The target is a minor tail protein from Smoothievirus, possibly a single domain of it.

Target sequence: MTAYAQLNHPEVRVDGNYVVPFNDLIGLIPAEVSAGMDLQVRVPRSGLRGLGRVFEIDYYARQLTIDVEWINVEVKA

Starting nanobody: EVQLVESGGGTVQPGGSLRLSCEVSGTISKIDPMGWDRQAPGKQRELVATIFPGGYATYADSVKGRFAISRDKDKNTVYLEMNNLKPEDTAVYYCDVVYRESPGSRSKRSWGQGTQVTVSS

The target site combines strand residues Tyr18 and Asp67 to Trp70 with loops around Arg13, Ser46 and Asn72. Numbering is sequential along each chain, with no antibody scheme. All structures and binding effects here are computational calls, not measurements. Each round mutates the working design, the best nanobody so far.

## Round 1

Problem: Briefly, what do G54L and S107A do to binding?

Solution: Together they are predicted to improve it, and both are kept. In CDR2, Gly54 only grazes target Val73, whereas leucine reaches target Glu74. In CDR3, Ala107 gives up serine's side-chain hydrogen bond to target Asp67 but keeps the backbone bond and rests against target Gly16. Added packing may explain the gain, though this round cannot separate the mutations.

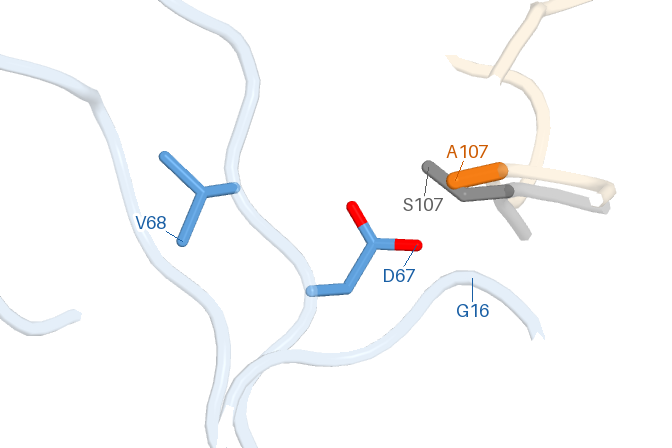
S107A beside target Gly16, Asp67 and Val68, with the old side chain gray, the new one orange and target residues blue. Throughout, dashed lines are the polar contacts of just the one model drawn; the discussion ignores those that don't recur across predictions.

## Round 2

Problem: After K30R, how well does the nanobody bind?

Solution: Probably far less well. In CDR1, both residues form a salt bridge with target Glu69 and a hydrogen bond to the target's Trp70 backbone, but only lysine also packs against Glu69. Charge alone appears insufficient.

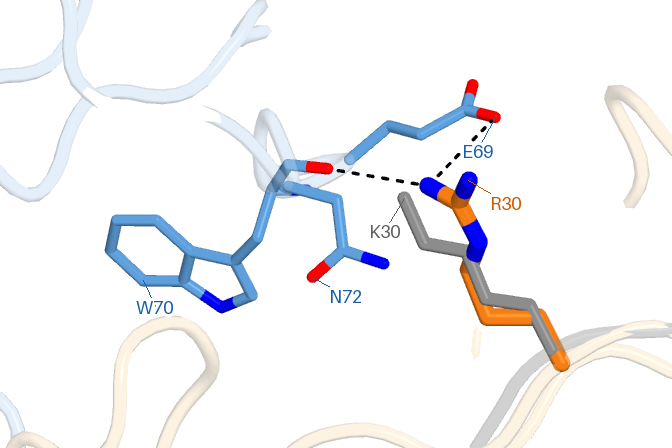
K30R near target Glu69, Trp70 and Asn72.

## Round 3

Problem: Is A107I better, worse or equivalent?

Solution: Far worse, by prediction. Alanine lies against target Gly16 with its backbone bonded to target Asp67. The variant cannot be placed reliably, suggesting too little room for a branched side chain.

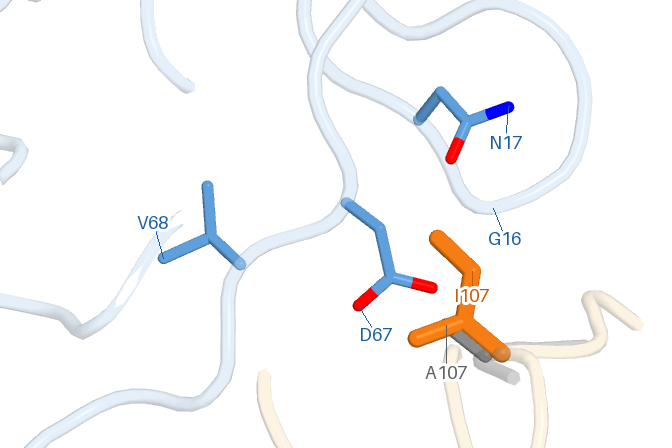
A107I overlaid on the earlier pose, near target Gly16 and Asp67.

## Round 4

Problem: Does T58N with R100L at least match the working design?

Solution: No, it is expected to fall far short. Thr58 in CDR2 only brushes target Pro10 and Glu11. Arg100 in CDR3 pairs with target Asp67, bonds to the Val68 backbone and lies against Glu69. No dependable pose emerges. Leucine cannot supply those polar bonds, but either mutation could contribute.

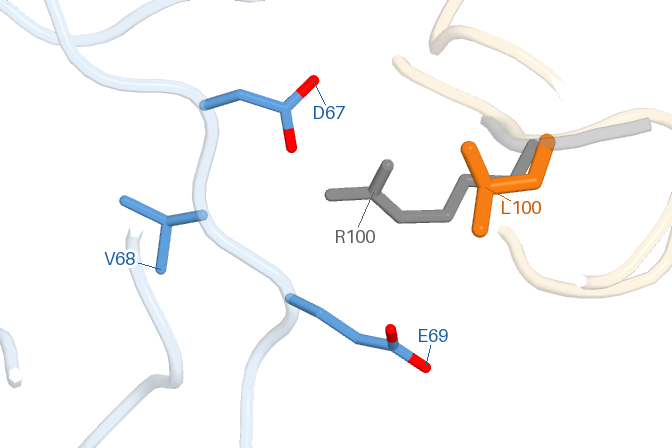
R100L overlaid on the earlier pose, near target Asp67, Val68 and Glu69.

## Round 5

Problem: What do Y56M and R100L do to binding?

Solution: They greatly impair predicted binding, leaving the pose uncertain. Methionine replaces a CDR2 ring that rests on target Val43 and Ser46. Since the Arg100 salt bridge is also removed, the cost of Y56M alone is unknown.

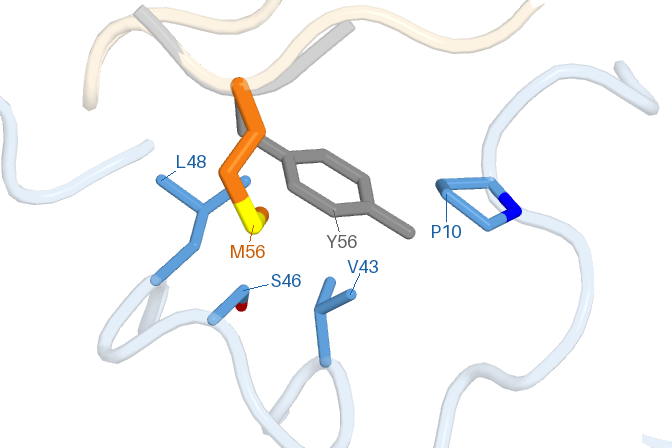
Y56M overlaid on the earlier pose, near target Val43 and Ser46.

## Round 6

Problem: How well does the K30L variant bind?

Solution: Probably much less well. Leucine keeps the packing on target Glu69 but loses the salt bridge and the bond to target Trp70. Taken with K30R, this suggests that both lysine's charge and its shape matter.

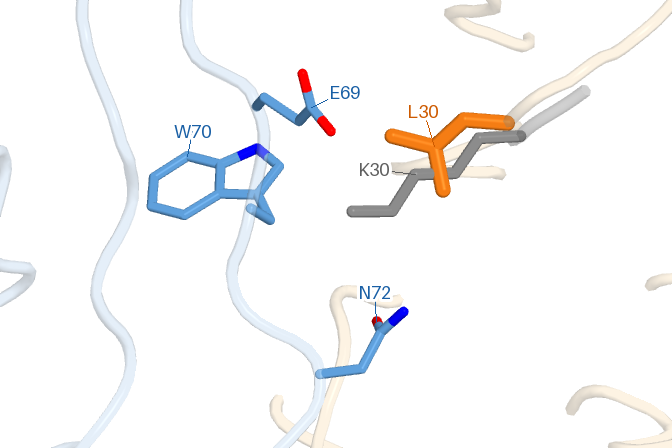
K30L near target Glu69 and Trp70.

## Round 7

Problem: Does P53R make a better, worse or equivalent binder?

Solution: A far worse one, computationally. Pro53 in CDR2 nestles against target Leu48, Trp70 and Asn72, while the variant has no trustworthy pose. A long, charged side chain probably suits this largely nonpolar patch poorly.

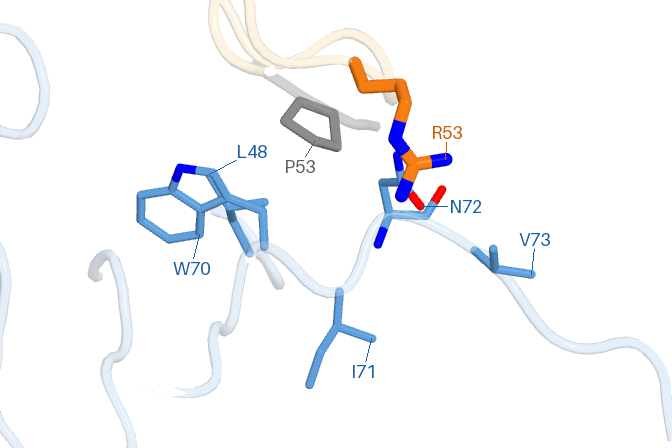
P53R overlaid on the earlier pose, near target Leu48, Trp70 and Asn72.

## Round 8

Problem: Does V98T hold up against the working design?

Solution: Yes, it is predicted to surpass it, and is kept. Valine in CDR3 packs against target Arg13 and Gly16, which threonine only skims, and binder Thr58 gains contact with target Glu11. The contacts do not clearly explain the gain, though a hydroxyl may suit these polar surroundings.

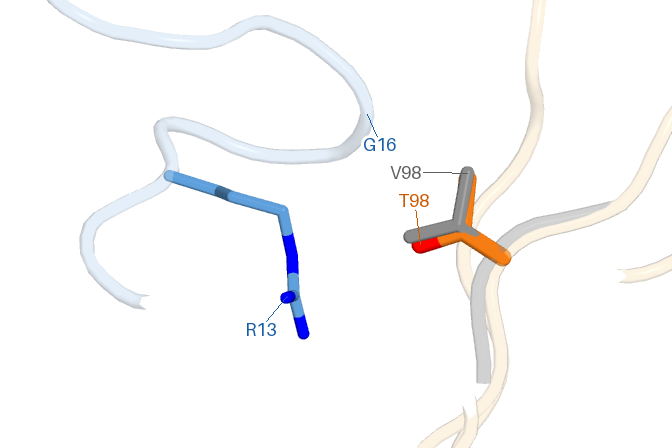
V98T near target Arg13 and Gly16.

## Round 9

Problem: How does P33Q affect binding?

Solution: It sharply impairs modelled binding. Pro33 in CDR1 lightly touches target Arg13, Tyr18 and Trp70. Glutamine packs on Arg13 and hydrogen-bonds to Tyr18, but binder Leu54, Ala107 and Arg109 lose contacts with target Glu74, Asp67 and Asp15, respectively. The larger residue may displace its neighbors.

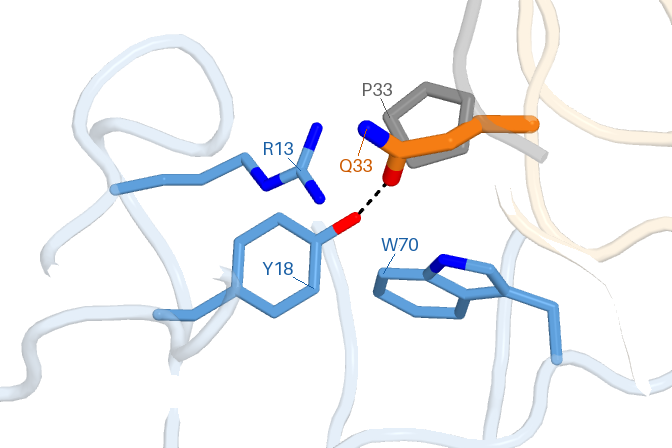
P33Q near target Arg13, Tyr18 and Trp70.

## Round 10

Problem: After R100T and R109L, how well does the nanobody bind?

Solution: Probably far less well, and its placement is unresolved. Arg100 bridges to target Asp67, while Arg109, also in CDR3, lies against target Arg13 and Asp15. Removing the like-charge pairing with Arg13 does not rescue the variant, and the blame cannot be divided.

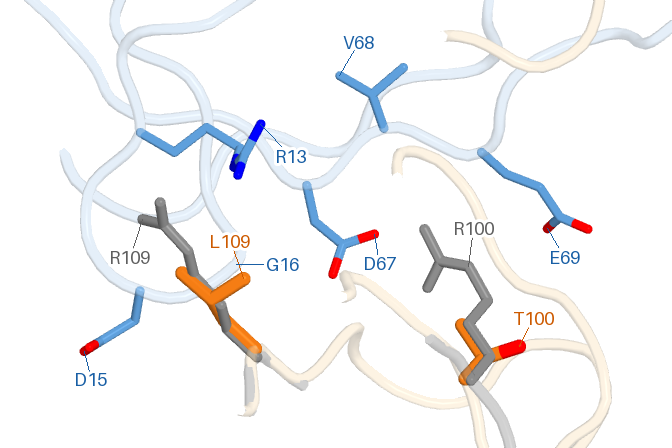
R100T and R109L overlaid on the earlier pose, near target Arg13, Asp15 and Asp67.

## Round 11

Problem: Is P33K better, worse or equivalent?

Solution: Far worse in the prediction, with no reliable pose. Lysine would put bulk and positive charge where proline sits near target Arg13. As with glutamine, crowding or the loss of proline's rigidity may be responsible.

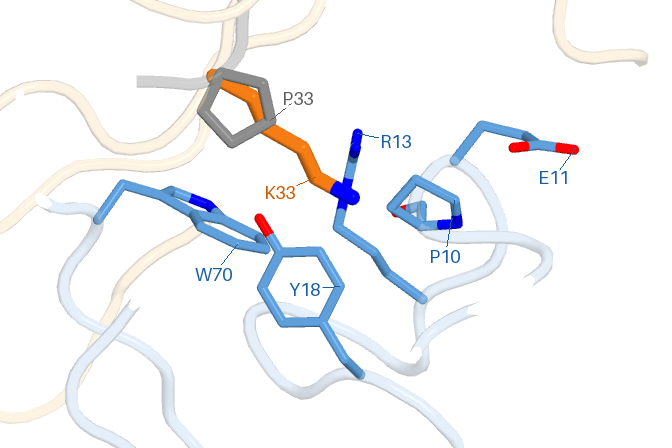
P33K overlaid on the earlier pose, near target Arg13, Tyr18 and Trp70.

## Round 12

Problem: Is L54A at least as good as the working design?

Solution: No, it is expected to fall short. Leucine now lies along target Asn72, Val73 and Glu74, whereas alanine makes no lasting contact. Binder Phe52 and Pro53 also lose some packing, despite gains at Thr50 and Tyr56. Leucine's reach seems useful.

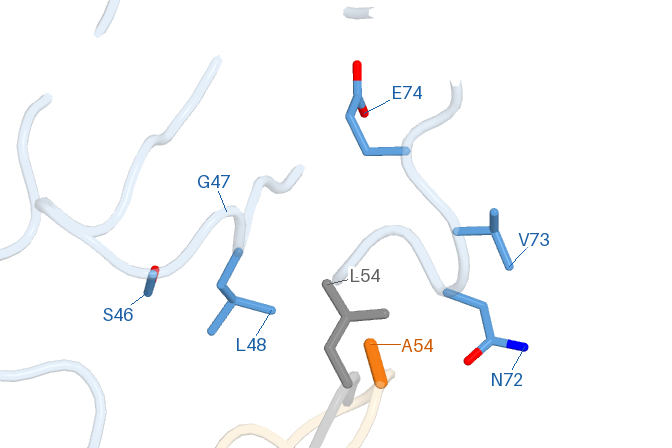
L54A near target Asn72, Val73 and Glu74.

## Round 13

Problem: What does D96R do to binding?

Solution: It severely impairs computed binding. Asp96 in CDR3 forms a salt bridge with target Arg13, and arginine puts a like charge there instead, probably causing repulsion. Binder Leu47 and Ala107 also lose contacts, which new hydrogen bonds elsewhere do not appear to offset.

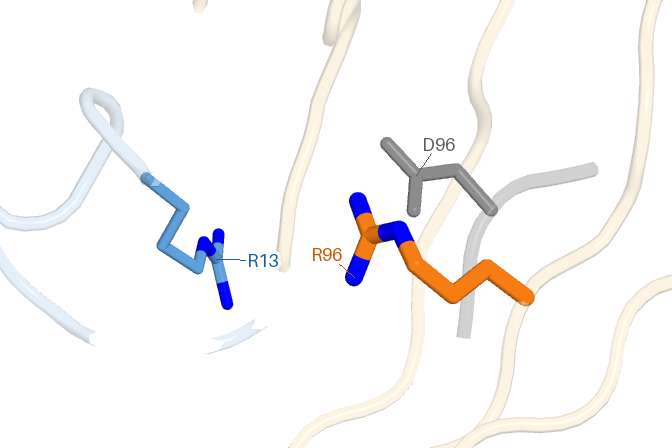
D96R beside target Arg13.

## Round 14

Problem: After A107S, how well does the nanobody bind?

Solution: Probably about as well, and alanine stays. Serine keeps alanine's contacts and restores the side-chain bond to target Asp67, apparently with little net value. This points to G54L as the likelier source of the first round's gain.

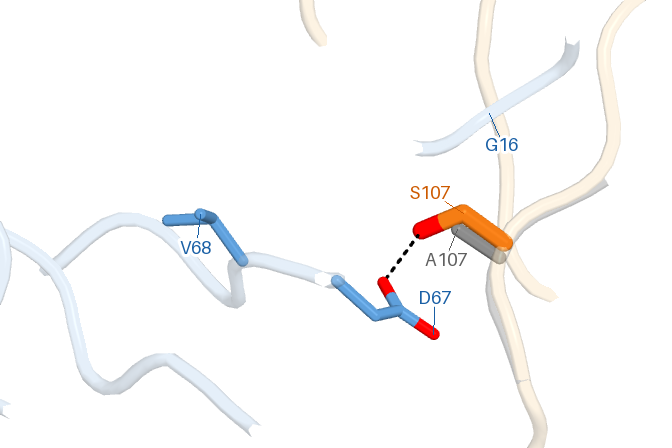
A107S near target Gly16 and Asp67.

## Round 15

Problem: Is T50S better, worse or equivalent?

Solution: Worse, by prediction. Thr50 in CDR2 grazes target Glu11 and Arg13, while serine holds no contact, and binder Thr58 loses its packing on Glu11. Threonine's methyl group may help support this region.

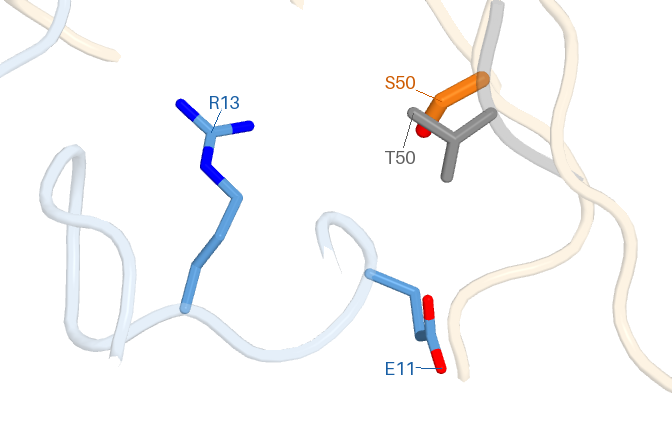
T50S near target Glu11 and Arg13.

## Round 16

Problem: Does T98N at least match the working design?

Solution: Yes, it is predicted to surpass it, and is kept. Where threonine makes only glancing contact, asparagine hydrogen-bonds to target Arg13 and the Gly16 backbone and packs against Gly16. Its amide can both donate and accept hydrogen bonds, which plausibly suits this loop. Binder Leu47 also gains contact with target Val12.

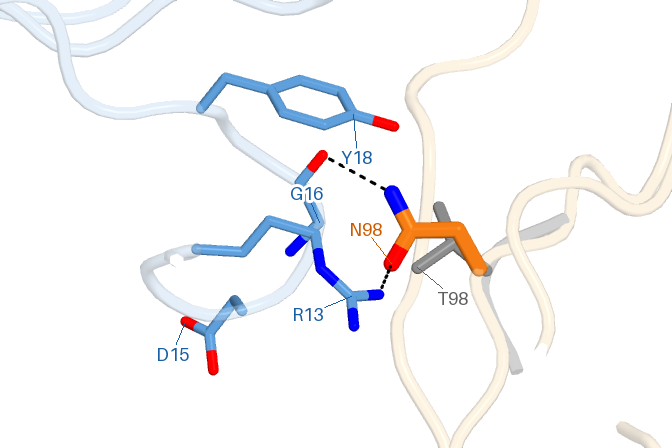
T98N near target Arg13 and Gly16.

## Round 17

Problem: What do D32S and F52V do to binding?

Solution: They greatly impair predicted binding, and no credible pose remains. Asp32 in CDR1 only brushes target Tyr18 and Trp70, whereas Phe52 in CDR2 packs against both, plus target Pro10 and Leu48. Losing that ring is the likelier cause, but neither mutation is tested alone.

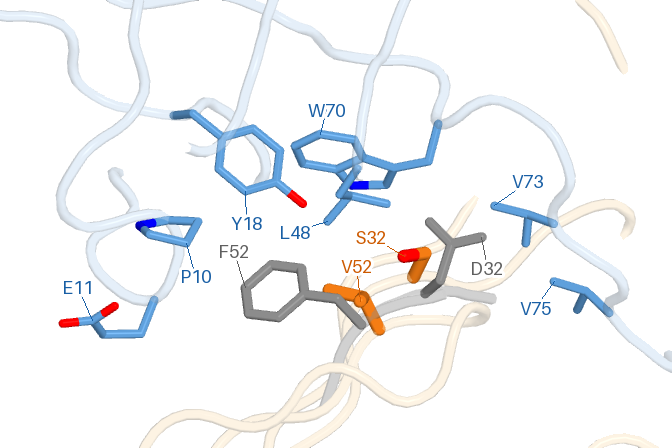
D32S and F52V overlaid on the earlier pose, near target Pro10, Tyr18, Leu48 and Trp70.

## The final design

The best design comes from round 16 and carries G54L, V98N and S107A. It is predicted to bind far better than the start, with a confidently modelled interface.

Final sequence: EVQLVESGGGTVQPGGSLRLSCEVSGTISKIDPMGWDRQAPGKQRELVATIFPLGYATYADSVKGRFAISRDKDKNTVYLEMNNLKPEDTAVYYCDVNYRESPGSRAKRSWGQGTQVTVSS

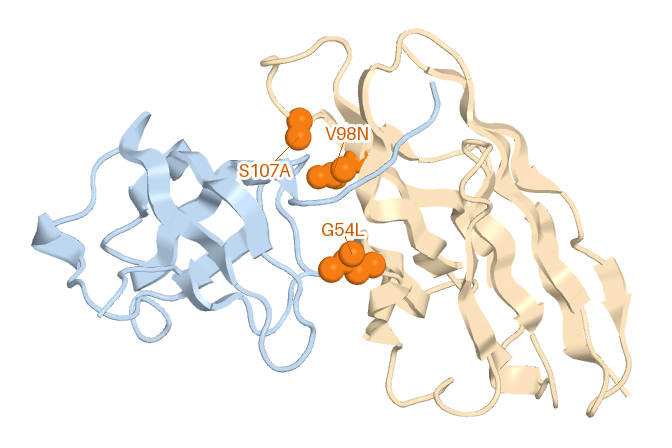
The final complex, with the target pale blue, the binder pale orange and side chains that differ from the start as orange spheres.

## What the target wants

The predictions favor charged and polar partners at two places. Target Arg13 and Gly16 suit an acid at binder position 96 and a small polar residue at 98, with asparagine the best tried. The target's Asp67 to Trp70 strand suits Lys30, a small Ala or Ser at 107, and probably Arg100, which is only ever changed alongside another residue.

Elsewhere they favor close packing by the binder: Phe52 and Pro53 against target Leu48 and Trp70, Tyr56 against target Val43 and Ser46, and framework Leu47 against target Glu11 and Val12. The separate worth of Phe52, Tyr56 and Leu47 is untested. Leu54 is preferred over alanine, although it is not among the final model's main contacts.

The predictions argue against replacing binder Lys30, enlarging residues 33, 53 or 107, trimming Thr50, or making position 96 positive. They also caution that a new hydrogen bond may not pay if the surrounding contacts suffer.